The target is a bacterial putative 2'-deoxynucleoside 5'-phosphate N-hydrolase 1.

Target sequence: MNKKVYFAGSIRGGRVDAALYQRIIEYIKKTDDVLTEHIGDLSLSVLEQGRDKDALIYEQDTAWLRECDVLIAECTCPSLGVGYELAYAEKYEKPCHIFYDKNKAELSAMLTGDSYFNIHPYEKEEDIYPILDSILK

Starting minibinder: SINPFFLRYLLDMNMDEQIEELREELADLEASGHPMDAEFIRHYREMLAYLEERAAAGEEDDGGDALIEFFSQQ

Structure prediction before any mutation:
């Protein structure tokens, strides 16, 4: 049965790491479901309806966090939102896997100091995919 | 499909800013040449062409209306 994956990445990093995020999502989708691939569609729908964007996005994102089987985060670009999502997922006892490019970034001690998180420093994009295979098997 | 994080990023800005960000992202993708990016490039070119056409018609947009309309036609 497909796992329900919550992929977490920086909205600001969506400009900087846009292609990386999409390649990761498409890789995961070969075997599993990525709940957060729909965040763009949600944003369009909320704007089209003229509603309070923040509250509706928060409600949907936290529903996805509670629904997911695993959270996979790319943390090279720092994000307050991803930090919040990780803490939320830990509270609901969801497995969390954090990837970051160790040549570009250092993670906060709030992440590296929490033994609940599975932290995967990588050097090259291709290093990510065997680790994903192990997580999602 | 279109990068959902980049789309959400674009929807927080006005049309002139969206055009500039799309131009920069296309330049970066084209320079990288990664084979998985070809479909992203095609979609971004279609989005950019749509926004540029609306800008040339003298439209102003600070709420993402042009992108909402673009995706409603998909």
């Amino acid at each position: 049965m497909n796992k329900k994956v919550y992929f977490a990445g920086s909205i600001r990093g969506g400009r900087v790491d846009a292609a990386l995020y999409q390649r990761i999502i498409e890789y995961i989708k070969k075997t599993d479901d990525v709940l957060t691939e729909h965040i763009g569609d949600l944003s369009l729908s909320v704007l089209e309806q003229g509603r309070d964007k923040d509250a509706l996005i928060y409600e949907q994102d936290t529903a996805w966090l509670r629904e997911c089987d695993v959270l996979i985060a790319e943390c090279t670009c720092p994000s307050l939102g991803v930090g919040y999502e990780l803490a939320y997922a830990e509270k609901y006892e969801k497995p969390c896997h954090i990837f970051y490019d160790k040549n570009k970034a250092e993670l906060s001690a709030m992440l590296t100091g929490d033994s609940y998180f599975n932290i995967h420093p990588y050097e090259k994009e291709e290093d990510i995919y065997p680790i994903l295979d192990s997580i999602l098997k | 499909s279109i990068n959902p994080f980049f789309l959400r990023y674009l929807l927080d800005m006005n049309m002139d800013e969206q055009i500039e960000e799309l131009r920069e992202e296309l330049a970066d993708l084209e320079a990288s040449g990664h084979p998985m990016d070809a479909e992203f490039i095609r979609h971004y070119r279609e989005m950019l062409a749509y926004l540029e056409e609306r800008a040339a018609a003298g439209e102003e947009d600070d709420g993402g209306d042009a992108l909402i309309e673009f995706f409603s036609q998909q």

All structures and effects on binding described here are a prediction model's presumably reasonable estimates, not measurements.

The first step makes the binder mutations Pro4Val, Phe5Leu, Glu24Gln and Ser72Asp, and predicted affinity increases. As the pose shifts, position 4 leaves target Ile25 and Glu37 for Thr36, Ile39 and Trp64. Valine also forms a backbone hydrogen bond with target Thr36, plausibly using the amide hydrogen that proline lacks. Beside it in helix 1, Leu5 retains target Phe7, Gly9 and Tyr21. Gln24 touches target Arg15 without the former salt bridge, and Asp72 reaches target Leu44. No mutation can be credited alone, and all enter the running best.

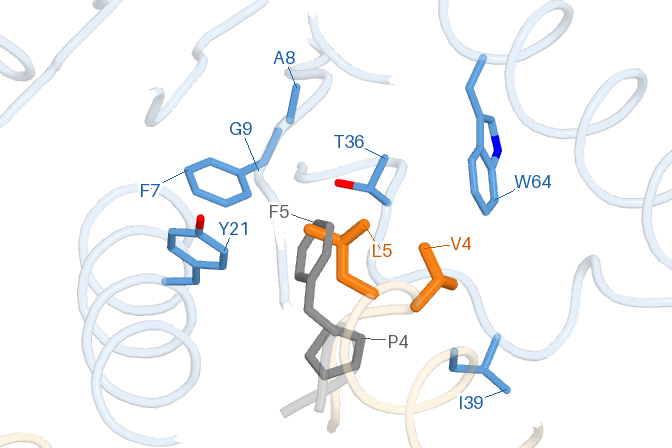
Phe5Leu and Pro4Val near target Phe7, Tyr21, Thr36 and Trp64, with old side chains gray, new ones orange and target residues blue. Here and below, any dashes link polar atoms that lie close in one sampled model; the text counts only contacts that most of the models share.

With Asp37Asn and Phe40Asp in helix 3, predicted affinity decreases sharply, and no reliable pose emerges. Asparagine cannot sustain the salt bridge to target Arg23, while aspartate replaces a ring lying against target Gln22 and Arg23. Either loss could be responsible, and the pair is discarded.

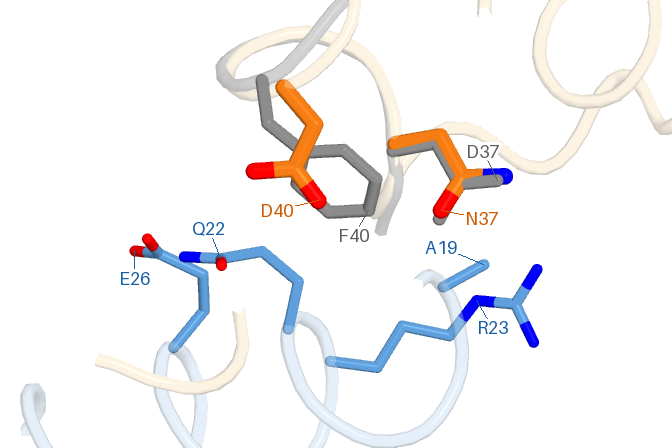
Phe40Asp and Asp37Asn, overlaid on the earlier pose, near target Gln22 and Arg23.

Leu7Lys, Glu21Arg, Glu25Asp and Asp28Leu have a strongly negative predicted effect and are dropped. In the running best, Leu7 touches target Ile39, and the three acidic residues of helix 2 surround target Arg15. The variant's placement is uncertain, but reversing one charge and removing another probably makes this helix a poor partner for arginine.

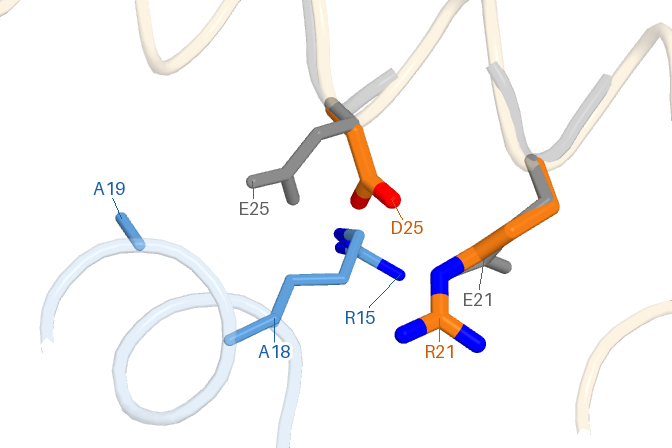
Glu25Asp and Glu21Arg, overlaid on the earlier pose, near target Arg15.

Next come Phe40Tyr and Ile68His, with a large decrease in predicted affinity. The ring facing target Gln22 and Arg23 acquires a hydroxyl, and a polar side chain replaces the helix 4 isoleucine that meets target Leu44 and Leu47. Lost hydrophobic contact is a possible cause, though no dependable pose supports it. Neither mutation is kept.

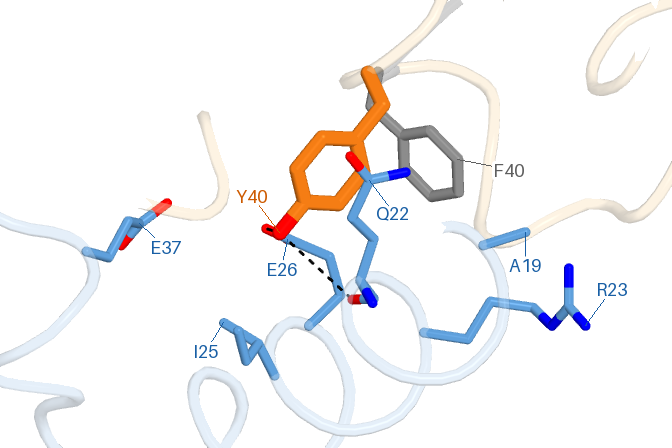
Phe40Tyr beside target Ala19, Gln22 and Arg23.

The predicted effect of Ser1Thr, Ile2Asn, Leu5Phe and His34Asp is negative, so the running best stands. There, Ser1 hydrogen-bonds to target Lys29 and Glu37, Ile2 touches target Ile39, and His34 rests on target Arg23. The new contacts are uncertain, and because phenylalanine returns to position 5 alongside other changes, the step does not establish that leucine is preferable.

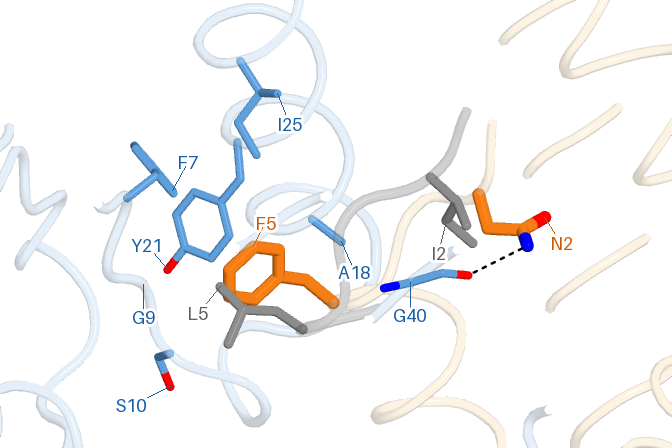
Leu5Phe and Ile2Asn with target Phe7, Gly9, Tyr21 and Ile25.

Combining Phe6Ile, Arg8Val, Tyr9Met and Asp72Trp decreases predicted affinity greatly. The set removes the aromatic rings against target Ile11, puts a bulky residue where aspartate meets target Leu44, and eliminates the arginine that touches target Ile57 and pairs with Asp61. That salt bridge may matter, but the binder cannot be placed reliably, and the set is abandoned.

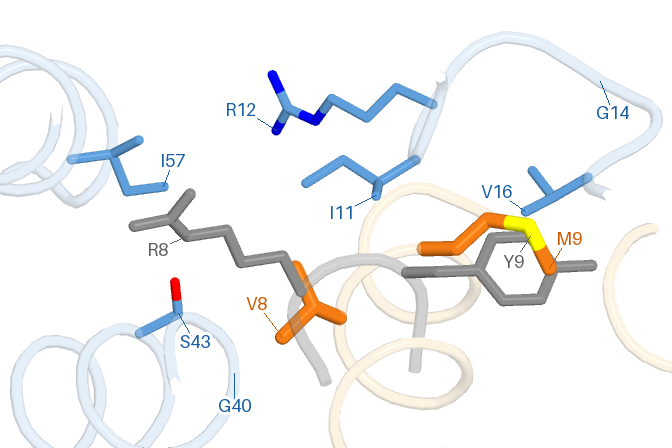
Arg8Val and Tyr9Met near target Ile11 and Ile57.

For Asp37Gln with Phe40Asn, the predicted effect is strongly negative, and neither is retained. No trustworthy pose remains. Neutral amides offer neither a countercharge for target Arg23 nor a broad surface against Gln22, which again suggests that helix 3 needs its acid, its ring or both.

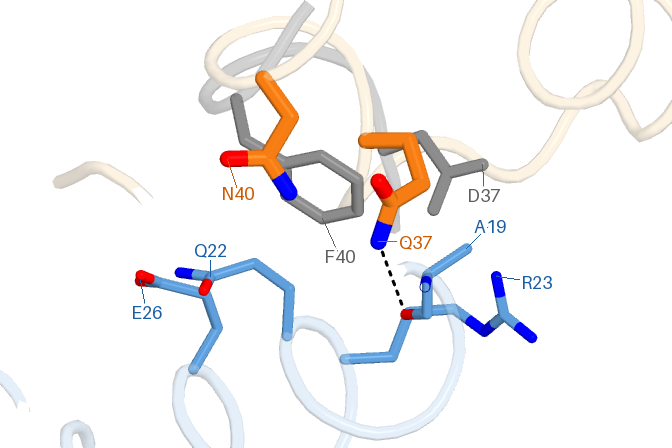
Phe40Asn and Asp37Gln, overlaid on the earlier pose, beside target Gln22 and Arg23.

The loop mutations His34Gln and Gly64Tyr bring a steep decrease in predicted affinity and are set aside. His34 ordinarily lies against target Arg23, whereas Gly64 only grazes target Leu47. With the new arrangement unresolved, losing the histidine ring and losing glycine's backbone freedom are both plausible explanations.

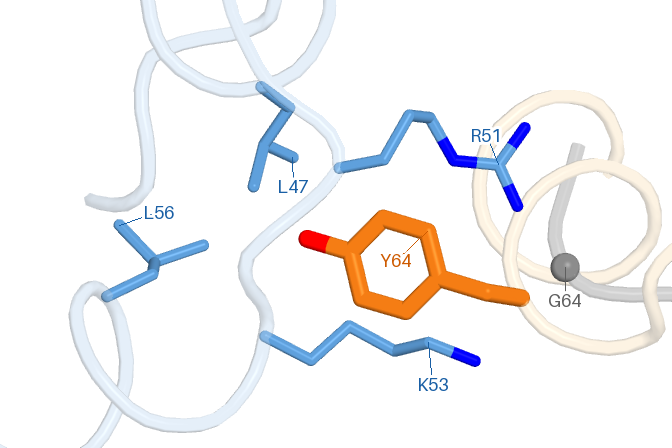
Gly64Tyr near target Leu47, Arg51 and Lys53.

With Phe6Gln and His43Ile, predicted affinity increases. Position 6 gives up target Ile11 and merely brushes Ala18, while position 43 has no stable target contact before or after. Elsewhere, Ser1 gains a hydrogen bond to the backbone of target Glu37, Gln24 gains one to target Arg15, and Met36 reaches target Tyr27, although Leu5 loses target Phe7 and Phe40 loses target Arg23. The benefit may therefore be indirect. Both mutations join the running best.

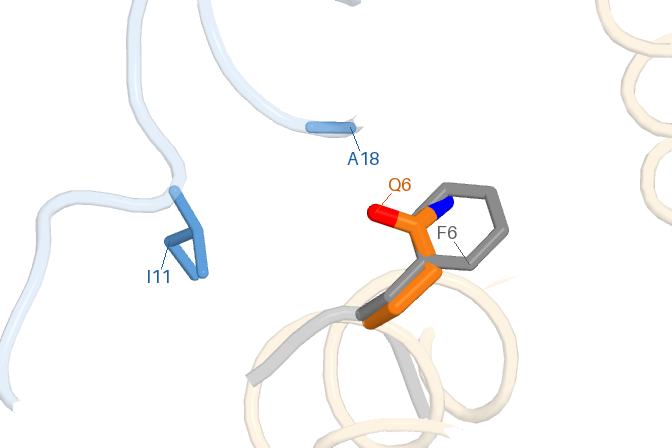
Phe6Gln with target Ile11 and Ala18.

Ser1Gly and Phe40Tyr together have a negative predicted effect and are not adopted. Lacking a hydroxyl, glycine loses the hydrogen bond to the backbone of target Glu37, and the bond from Gln24 to target Arg15 also disappears. Tyr40 preserves the ring's contacts with target Ala18, Ala19 and Gln22, so the lost hydrogen bonds seem the likelier cause.

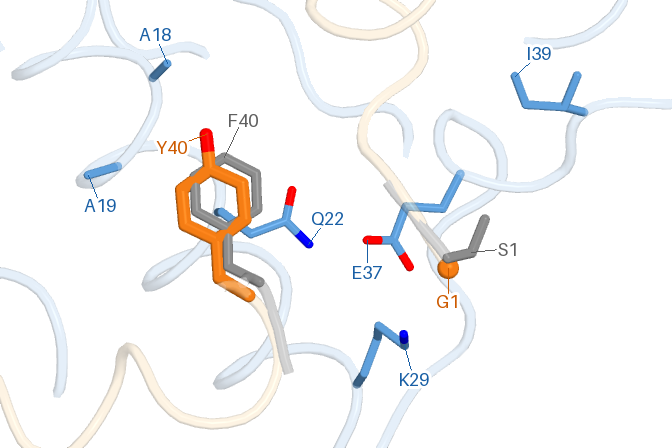
Phe40Tyr and Ser1Gly with target Ala19, Gln22, Lys29 and Glu37.

Predicted affinity decreases markedly with Asn3Leu and His34Leu, which are rejected. Asn3 hydrogen-bonds to target Gln22 through both backbone and side chain, and His34 leans on target Arg23. A leucine side chain supplies neither hydrogen bonds nor a flat ring, which may explain why no convincing pose is found.

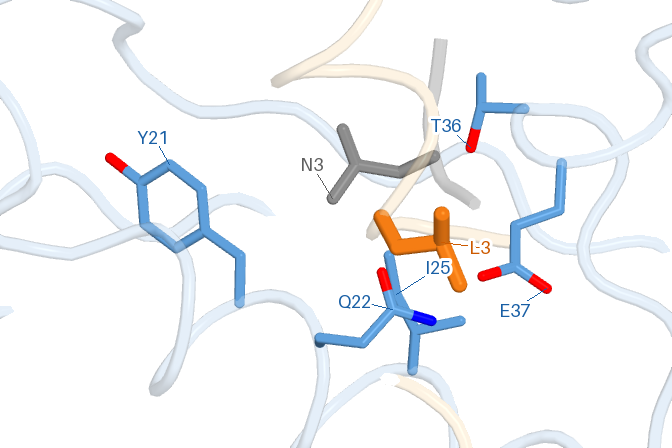
Asn3Leu, overlaid on the earlier pose, near target Gln22 and Ile25.

Pairing His34Gln with Met36Trp gives a strongly negative predicted effect, leaving the running best unchanged. Flexible Met36 fits against target Arg23, Tyr27 and Tyr129, where a rigid indole might be too large. However, the pose is uncertain, and removing histidine from target Arg23 could equally account for the result.

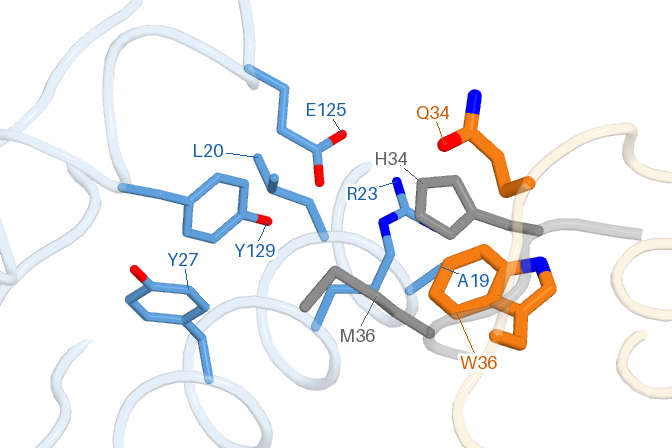
Met36Trp and His34Gln, overlaid on the earlier pose, near target Arg23, Tyr27 and Tyr129.

For Leu22Ile in helix 2 and Tyr44Leu in helix 3, the predicted effect is positive, and both are carried forward. Neither position steadily touches the target in either form, and Leu5 loses a contact with target Ile11. The contacts do not explain the gain, which might arise from packing within the binder.

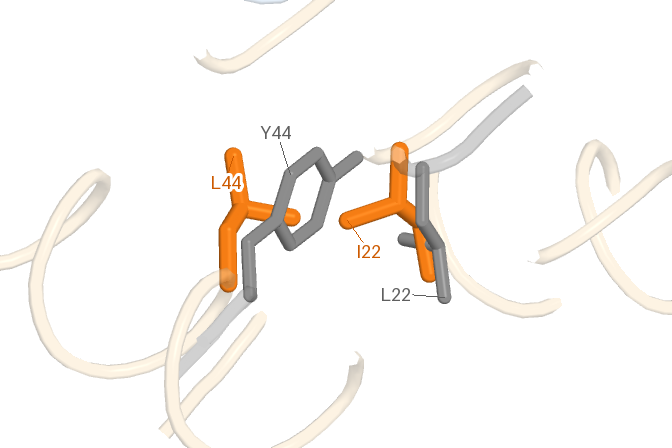
Leu22Ile and Tyr44Leu, with no target residue close enough to be drawn.

Introducing Leu5Tyr and Glu39Arg decreases predicted affinity severely, and both are dropped. Leu5 sits against target Gly9 and Tyr21, while Glu39 touches target Glu26. Arginine might be expected to suit that acid, so suspicion falls on burying tyrosine's hydroxyl, although there is no reliable pose to confirm this.

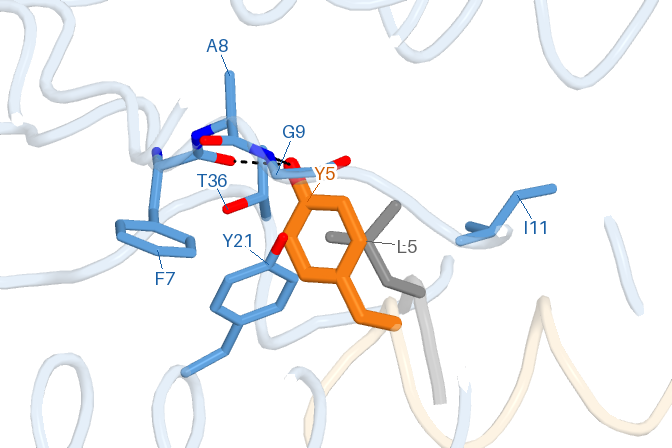
Leu5Tyr among target Phe7, Gly9 and Tyr21.

Glu25Phe and Asp37Glu produce a large negative predicted effect and are not kept. One replaces an acid beside target Arg15 with a hydrophobic ring, and the other lengthens the acid paired with target Arg23. The binder's placement becomes doubtful, perhaps because charge matters at the former site or reach at the latter.

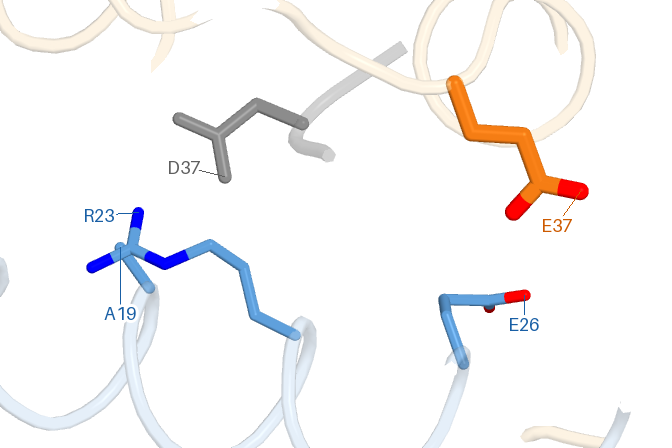
Asp37Glu, overlaid on the earlier pose, beside target Arg23.

With Met13Gln and Phe40Arg, predicted affinity decreases sharply, and the running best holds. Met13 is a loop residue without a stable target contact, whereas Phe40 covers target Ala19 and Gln22. Exchanging that ring for a positive charge near target Arg23 is the more probable cause, though the new geometry is unresolved.

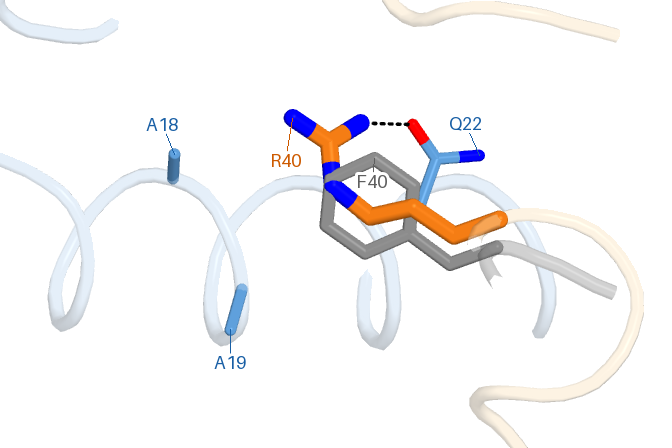
Phe40Arg near target Ala18, Ala19 and Gln22.

The predicted effect of Leu7Ile with Asp28Tyr is negative, and the pair is discarded. Ile7 maintains the contact with target Ile39. Tyr28 lies against target Arg15 and Val16 but forfeits the salt bridge to Arg15, and Asn3 loses a hydrogen bond to target Gln22. New contacts elsewhere, including Val4 with target Thr36, apparently fail to compensate.

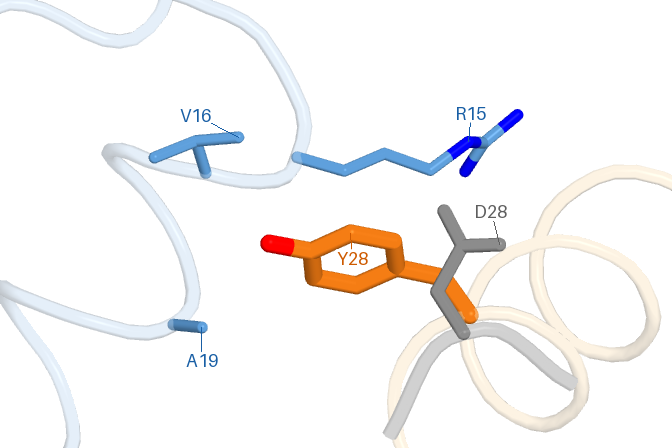
Asp28Tyr beside target Arg15, Val16 and Ala19.

The best design overall carries Pro4Val, Phe5Leu, Phe6Gln, Leu22Ile, Glu24Gln, His43Ile, Tyr44Leu and Ser72Asp. Its interface is modelled with confidence, and its predicted affinity is far above that of the start.

Final sequence: SINVLQLRYLLDMNMDEQIEEIRQELADLEASGHPMDAEFIRILREMLAYLEERAAAGEEDDGGDALIEFFDQQ

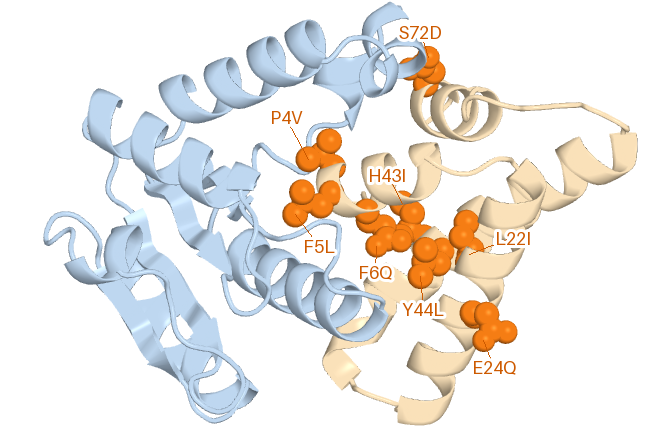
The final complex, with the target pale blue, the binder pale orange and side chains that differ from the start as orange spheres.

Against this target, the predictions favor a binder that begins with hydrogen-bonding residues, Ser1 for the backbone of target Glu37 and Asn3 for target Gln22. Helix 1 then presents aliphatic side chains: Val4 meets target Ile39 and Trp64 while bonding to the Thr36 backbone, Leu5 meets target Gly9 and Tyr21, and Leu7 meets target Ile39. Binder Arg8 complements target Asp61. The target's arginines are best served by acids, with binder Glu21 and Asp28 facing Arg15 and binder Asp37 facing Arg23. Around the latter pair, the favored binder has histidine at 34, a flexible hydrophobic residue at 36 and an aromatic ring at 40, while its Ile68 covers target Leu47 elsewhere.

The predictions disfavor variants that neutralize those acids, remove the N-terminal hydrogen bonds, place tyrosine at 5 or tryptophan at 36, or substitute a charged or small polar residue at 40. Positions away from the interface also merit attention, as Ile22 and Leu44 of the binder jointly show. Because every step combines mutations, each preference at a single position remains an inference.